The target was a TFIIS-type domain-containing protein from Flavobacteriaceae.

Target sequence: MIDSIISGWRNFIDKSEVTEKVAMKRASICAQCEYAKKGKLLLFLKDSLSEIEGMYCSDCGCPLSPKVRSNDNCPNDKW

Starting minibinder sequence: NPLMTDKEISKGFRKVARRVLKEMGPGRSASAVMHEFLDRIHESDKYKNASPDSALKVMTETMVEILKAVNQ

A model of the two together, with the target as the first chain:
Amino acid sequence: MIDSIISGWRNFIDKSEVTEKVAMKRASICAQCEYAKKGKLLLFLKDSLSEIEGMYCSDCGCPLSPKVRSNDNCPNDKW
Amino acid sequence: NPLMTDKEISKGFRKVARRVLKEMGPGRSASAVMHEFLDRIHESDKYKNASPDSALKVMTETMVEILKAVNQ
């Protein structure tokens, strides 16, 4: 369980071409999602995917930057 | 086996983060500090009983703390 959380953070920190292609697709979906909210503490998490920068999913409580790069799934099956 | 509380996870993660910051010293990149922190948490068996919600919350808080410390 914690391994999935760790994996998402590793991919956010050390980005690869393959991971970023997947993250880009997921980010565009999350940017249109009703559960995507801005988080005060997340202002420190800079992301080139600006549409999800500083955002979290209010359904699972996950910051979107590591979430879209994780081996996990959207809690609402949108990806 | 009982689940770890947020307080227990926070204490452990913050201890590891502070130790990594001290050992690597000033001038290390945020990326390097965060990688070492994640490696140590991953290698520990201690957090296998952390609930996903608690681990996620505390990981996020700890990563923000690391970023603040590196940017000082």
């Amino acid at each position: 369980m914690i391994d999935s959380i760790i994996s998402g953070w590793r991919n956010f920190i050390d980005k690869s071409e393959v991971t970023e292609k997947v993250a880009m697709k997921r980010a565009s979906i999350c940017a249109q999602c009703e559960y995507a909210k801005k988080g005060k503490l997340l202002l420190f998490l800079k992301d080139s995917l600006s549409e999800i920068e500083g955002m979290y999913c209010s359904d699972c409580g996950c910051p979107l930057s590591p979430k879209v790069r994780s081996n996990d799934n959207c809690p609402n099956d949108k990806w | 086996n009982p689940l770890m509380t947020d307080k227990e996870i926070s204490k452990g993660f913050r201890k590891v983060a502070r130790r990594v910051l001290k050992e690597m010293g000033p001038g290390r990149s945020a990326s390097a500090v965060m990688h070492e922190f994640l490696d140590r948490i991953h290698e520990s068996d201690k957090y296998k009983n952390a609930s996903p919600d608690s681990a996620l919350k505390v990981m996020t808080e700890t990563m923000v703390e690391i970023l603040k410390a590196v940017n000082q």

Structures and outcomes alike were computed rather than measured, with each mutation's effect inferred from the predicted interface.

The first candidate carried the binder mutations I41→V and M63→R, and it ranked worse than its parent, the starting design. In the parent, I41 on helix 2 only grazed the target's I2 and I6, while M63 on helix 3 lay against the target's W9. The candidate could not be placed reliably on the target. Putting a charged arginine into a nonpolar contact seemed the likelier cause, but the mutations were not tested apart.

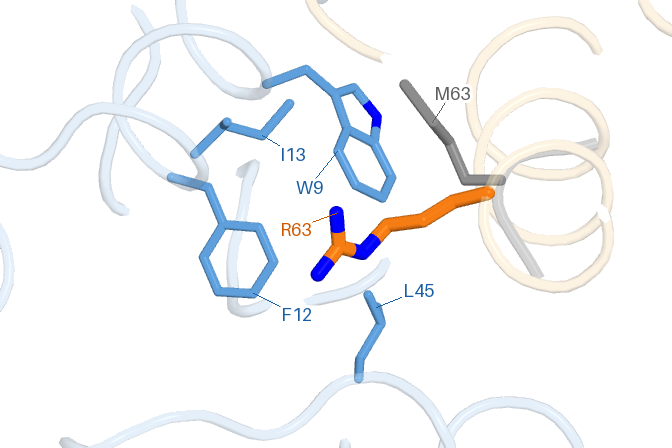
M63→R beside the target's W9, F12, I13 and L45, with the old side chain in gray, the new one in orange and target residues in blue. Dashes in these pictures mark polar contacts in a single prediction; the discussion ignores those that don't recur across predictions.

A55→T, on helix 3, ranked about the same as the parent and was not kept. Alanine had touched the target's I2, and threonine reached both I2 and I5. Elsewhere, the binder's H42 gained a hydrogen bond to the target's D3. There was apparently room for a larger side chain here, though filling it brought no advantage.

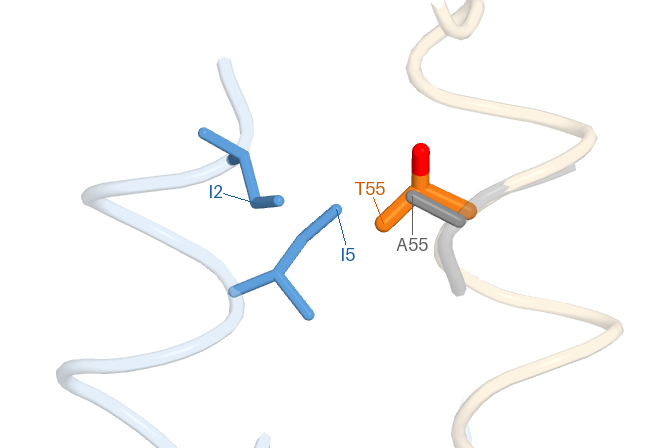
A55→T next to the target's I2 and I5.

With L38→D and V64→I, the design ranked worse. L38 on helix 2 had nestled among the target's I6, W9 and R10, whereas V64 on helix 3 only brushed the target's L41 and F44. No dependable arrangement was predicted for the candidate. Aspartate is short, charged and costly to bury, so it probably suited the leucine's site poorly, although a contribution from V64→I could not be excluded.

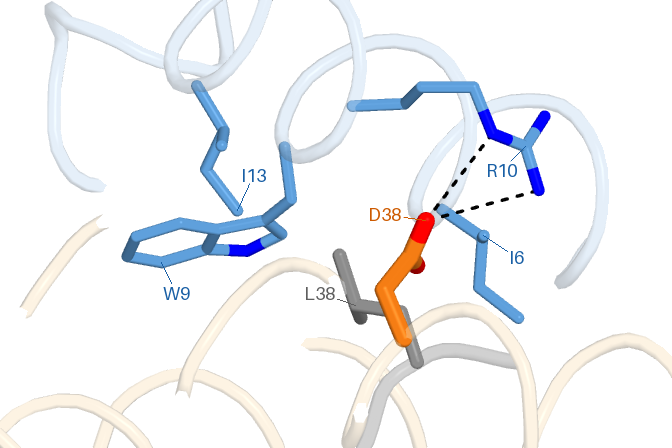
L38→D among the target's I6, W9, R10 and I13.

A candidate combining D39→L, V64→A and K68→R ranked worse than the parent. D39 on helix 2 had formed a salt bridge with the target's R10. On helix 3, K68 had leaned on the target's F44, with V64 at the fringe of the same patch. Leucine cannot form a salt bridge and alanine offers less nonpolar surface than valine, but the candidate's placement was uncertain and no single mutation could be blamed.

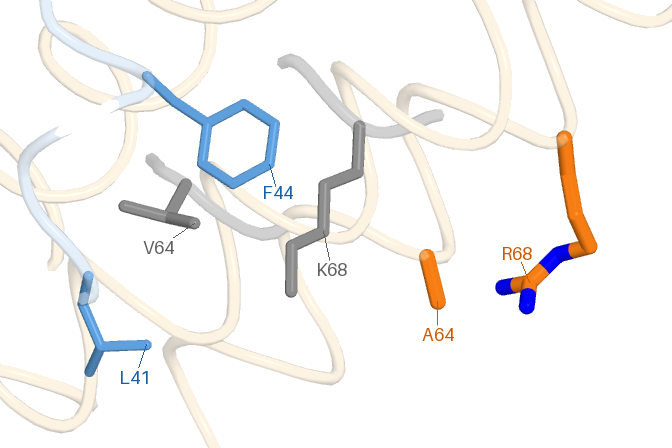
K68→R and V64→A near the target's L41 and F44, with the candidate laid onto the parent's pose.

D53→I, T60→L and K68→V, all on helix 3, together ranked worse. In the parent, D53 had scarcely reached the target's C60, T60 had rested on P63 in a target strand, and K68 had met the target's F44. The new complex was too uncertain for its contacts to be read, so any of these mutations could have been responsible.

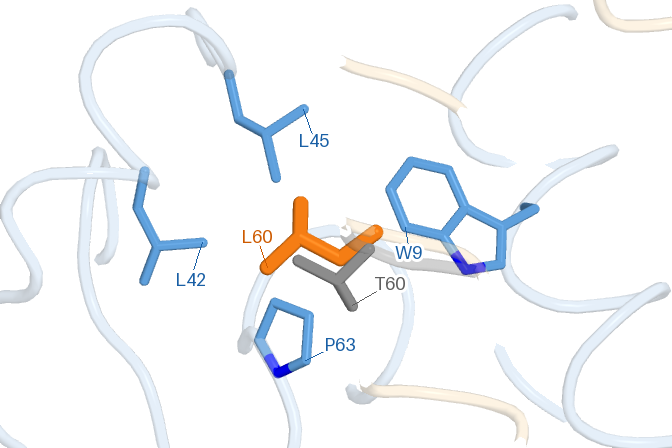
T60→L with the target's W9, L42, L45 and P63.

T60→M alone ranked worse. Threonine's contact with the target's P63 gave way to a prediction with no settled binding position. Methionine is longer and lacks the hydroxyl, so it may have fitted this site poorly. The result also suggested that T60→L could have been enough to harm the previous candidate.

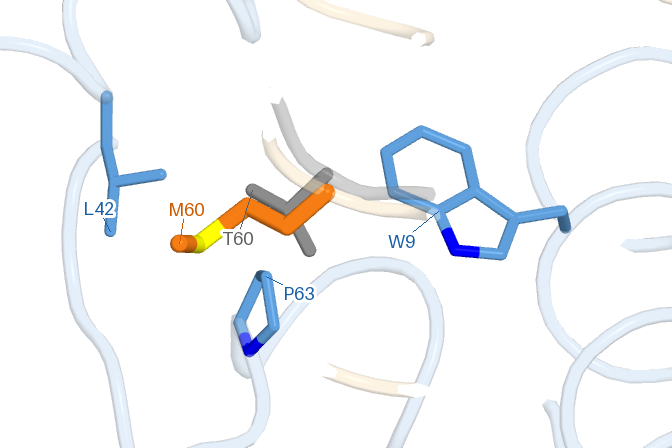
T60→M near the target's W9, L42 and P63.

The mutation K68→F left the ranking essentially unchanged, and the parent stayed. Lysine had lain against the target's F44, but phenylalanine found no lasting contact, so placing one aromatic ring near another did not make them pair. The binder's M59 also lost touch with the target's I5, as did its L67 with the target's F44, at no evident cost.

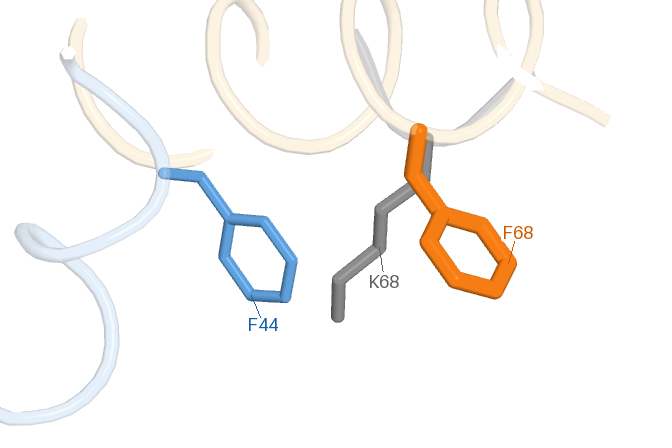
K68→F and the target's F44.

Y47→F, P52→V and A55→L together ranked level with the parent and were set aside. In a binder loop, Y47 had skimmed the target's I2, while phenylalanine held no consistent contact. Valine at 52 settled against the target's M1, which proline had only brushed, and leucine at 55 kept alanine's contact with I2. The binder's H42 gained a hydrogen bond to the target's D3, and its L67 slipped off the target's F44. These shifts either cancelled out or mattered little.

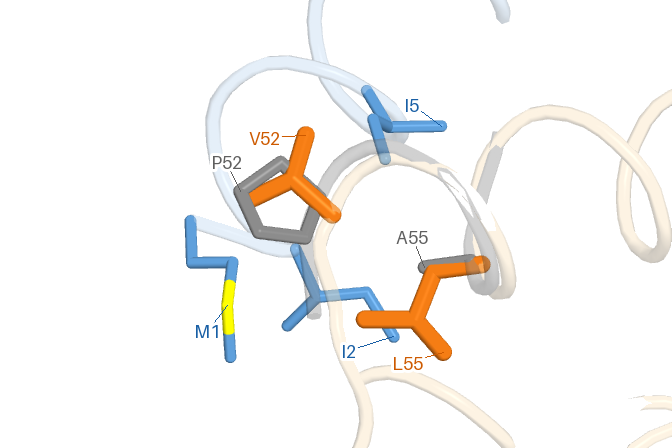
A55→L and P52→V beside the target's M1, I2 and I5.

The T60→S candidate ranked worse. Threonine had sat against the target's P63, and with serine the binder had no well-defined position. Serine keeps the hydroxyl but lacks the methyl group. Since both a smaller residue and longer ones had fared poorly, the site appeared to favor threonine's compact, branched shape.

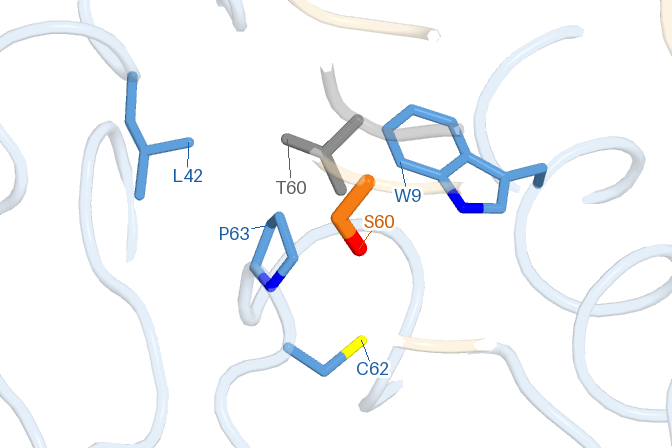
T60→S with the target's W9, L42, C62 and P63.

Combining L56→R, M59→W and M63→V gave a candidate that ranked worse. The original residues formed a nonpolar stripe along helix 3, with L56 against the target's I5 and C62, M59 against its I5 and W9, and M63 against its W9. The candidate's docking was unresolved. Added charge at 56, extra bulk at 59 and shorter reach at 63 were all plausible causes, and they could not be separated.

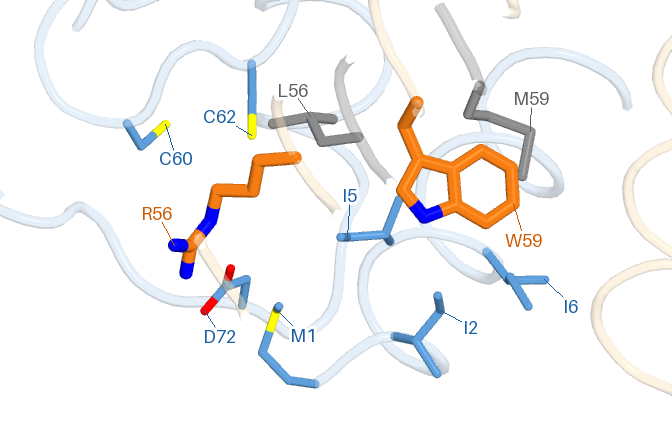
L56→R and M59→W amid target residues including I2, I5, I6, C60 and C62.

H42→E with D53→K ranked better, and this candidate became the parent. On helix 2, glutamate kept histidine's contact with the target's I6 and added a salt bridge to its R10, though it also came close to the like charge of its D3. Lysine at 53 made no persistent contact, where aspartate had grazed the target's C60. The gain could have come from replacing the histidine or from removing a negative charge near the target's D59, since neither mutation was tried alone.

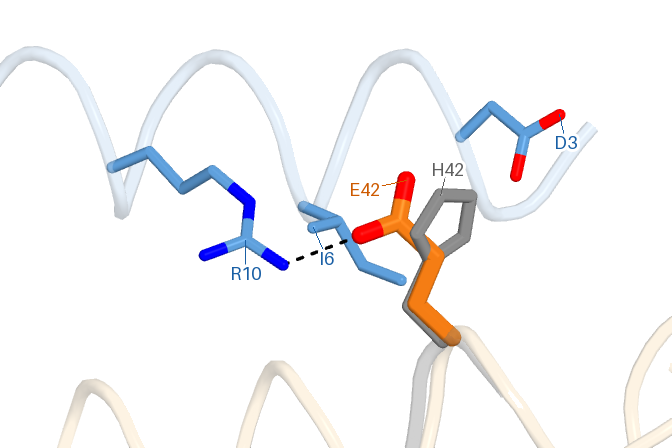
H42→E among the target's D3, I6 and R10.

E36→A ranked better than the new parent and was carried forward. Neither glutamate nor alanine at this helix 2 position had a stable contact with the target, so the contacts did not explain the gain. Alanine strongly favors helices and may have steadied the one that presents the binder's L38, D39 and E42.

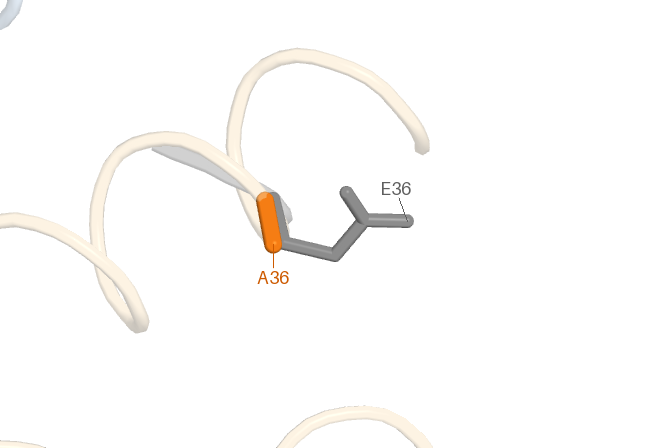
E36→A on the binder, with no target residue close enough to be drawn.

With L56→S, the design ranked far better, and it replaced the parent. Serine touched the same target residues as leucine had, I5 and C62, so the large gain came without a new partner. One possible reading was that leucine had been too bulky for this spot, and that a small side chain let helix 3 sit more comfortably against the target's helix and strand.

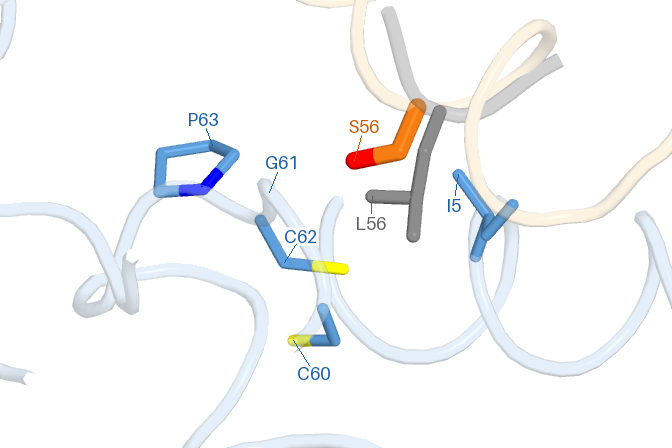
L56→S beside the target's I5, C60, G61, C62 and P63.

Pairing D39→Q with A55→F made no real difference to the ranking, and neither was kept. Glutamine gave up aspartate's salt bridge to the target's R10, while phenylalanine spread across the target's I2, I5 and I6, where alanine had reached only I2. The binder's H35 lost its contacts with the target's R10 and I13, and its E42 no longer sat close to the target's D3. Either the gains offset the losses, or the salt bridge at 39 contributed little.

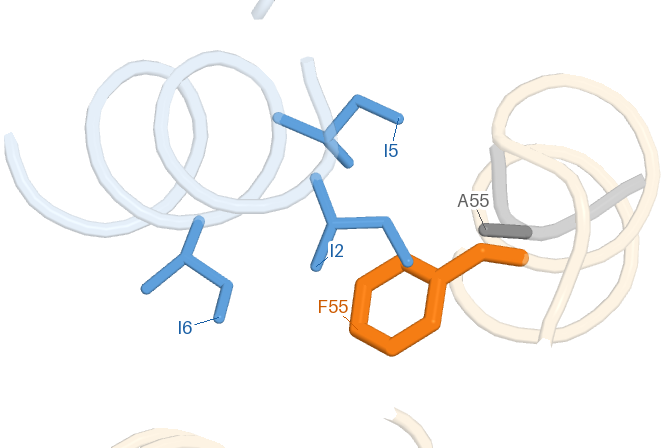
A55→F with the target's I2, I5 and I6.

K53→M ranked on a par with the parent, so lysine stayed. In this parent, K53 lightly touched the target's D59 and C60, and methionine made fuller contact with C60. A neutral side chain serving equally well suggested that the positive charge at 53 was not itself needed.

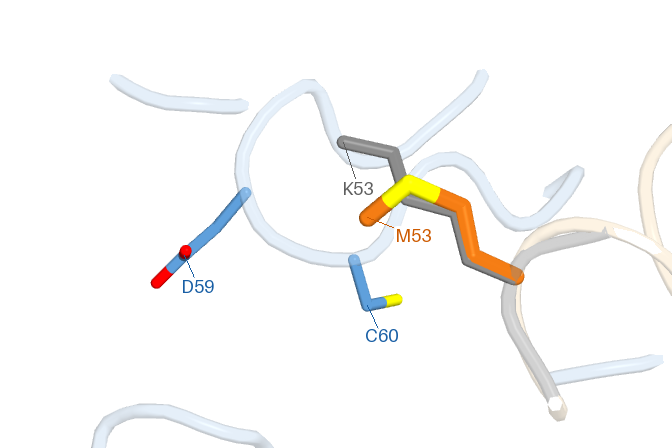
K53→M next to the target's D59 and C60.

The candidate with H35→K, L67→I and K68→I ranked better and became the parent. H35 on helix 2 had lain against the target's R10, I13 and D14. Lysine kept the contacts with I13 and D14 and formed a salt bridge with the latter. At the end of helix 3, L67 had by then only skimmed the target's F44 and L45, whereas I67 rested on F44, and I68 preserved lysine's contact with that ring. Both the charge pairing and the nonpolar cover for F44 made chemical sense, but their shares of the gain were unknown.

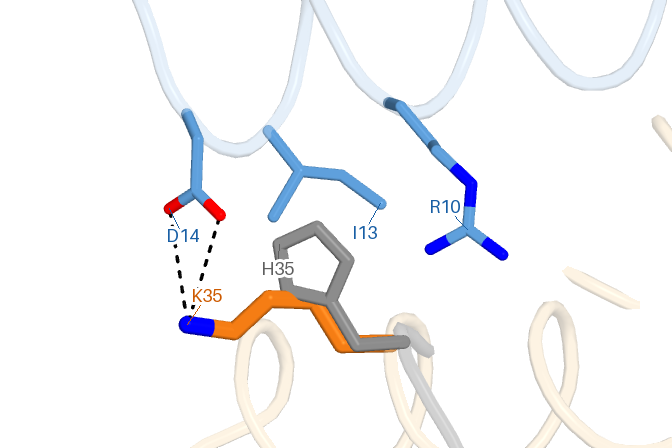
H35→K near the target's R10, I13 and D14.

L38→E, P52→V and S56→V together ranked far worse. Glutamate at 38 still met the target's W9 and R10 but lost leucine's contact with I6. Valine at 52 touched the target's M1, as proline did in this parent, and valine at 56 reached the target's C62 as well as the I5 that serine touched. The binder's V64 also came away from the target's F44. P52→V had appeared earlier in a neutral candidate, so suspicion fell on the charge at 38 and the renewed bulk at 56, though neither was isolated.

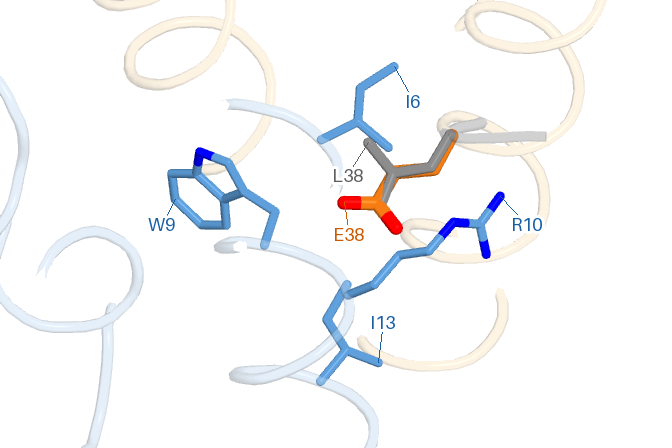
L38→E among the target's I6, W9, R10 and I13.

E42→V ranked about the same as the parent and was not adopted. Valine kept the contact with the target's I6 but could not form glutamate's salt bridge to R10. That bridge therefore seemed dispensable in this design, perhaps because the binder's D39 also paired with the same arginine.

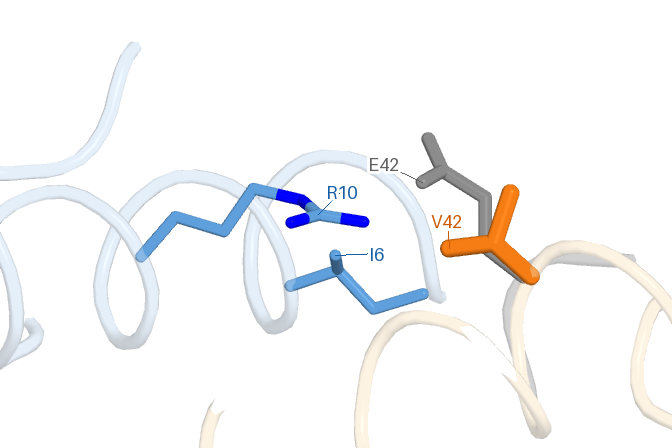
E42→V beside the target's I6 and R10.

With E42→N, the ranking held steady and glutamate was retained. Asparagine also lay against the target's I6 without a salt bridge to R10. Acidic, nonpolar and neutral polar side chains had thus fared alike at 42, which argued against crediting the earlier gain from H42→E and D53→K simply to that bridge.

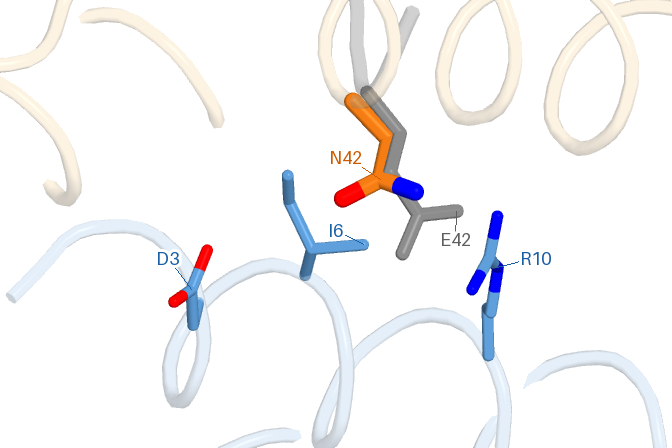
E42→N with the target's D3, I6 and R10.

The best design overall carried H35→K, E36→A, H42→E, D53→K, L56→S, L67→I and K68→I. It ranked far better than the starting design, and its interface was predicted with confidence.

Final sequence: NPLMTDKEISKGFRKVARRVLKEMGPGRSASAVMKAFLDRIEESDKYKNASPKSASKVMTETMVEIIIAVNQ

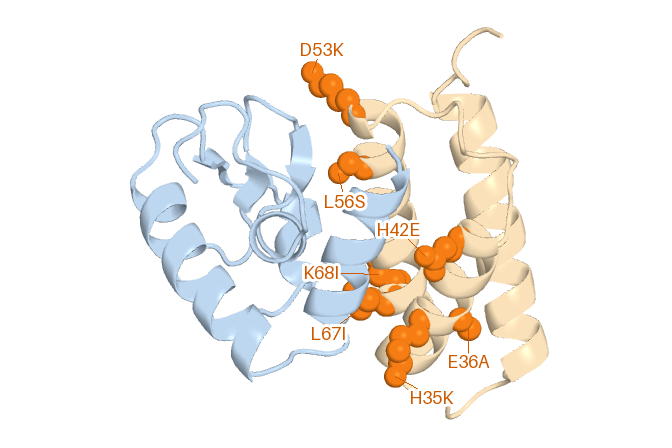
The whole final complex, with the target in pale blue, the binder in pale orange and the side chains that differ from the start as orange spheres.

Taken together, the predictions favored a binder that covered the target's helical face of I2, I5, I6, W9 and I13 with nonpolar side chains. The binder's M34 and L38 did so from helix 2, and its M59 and M63 from helix 3, all converging on the target's W9. Near the target's strand, size seemed to matter most: the clearest single-mutation evidence favored a small serine at binder position 56 and threonine at 60, against the target's P63. At the end of helix 3, the binder's V64, I67 and I68 supplied aliphatic cover for the target's F44.

Around this core, the best design matched the target's charges, with binder K35 facing target D14, binder D39 and E42 facing target R10, and binder K48 facing target D3, although no salt bridge was shown to be essential. Alanine was favored over glutamate at binder position 36, while positions 42, 53 and 55 tolerated varied side chains. The predictions argued against leucine at 56 and against either lengthening or trimming T60. On the less direct evidence of combined mutations, they also argued against acidic residues at 38 and arginine at 56 or 63.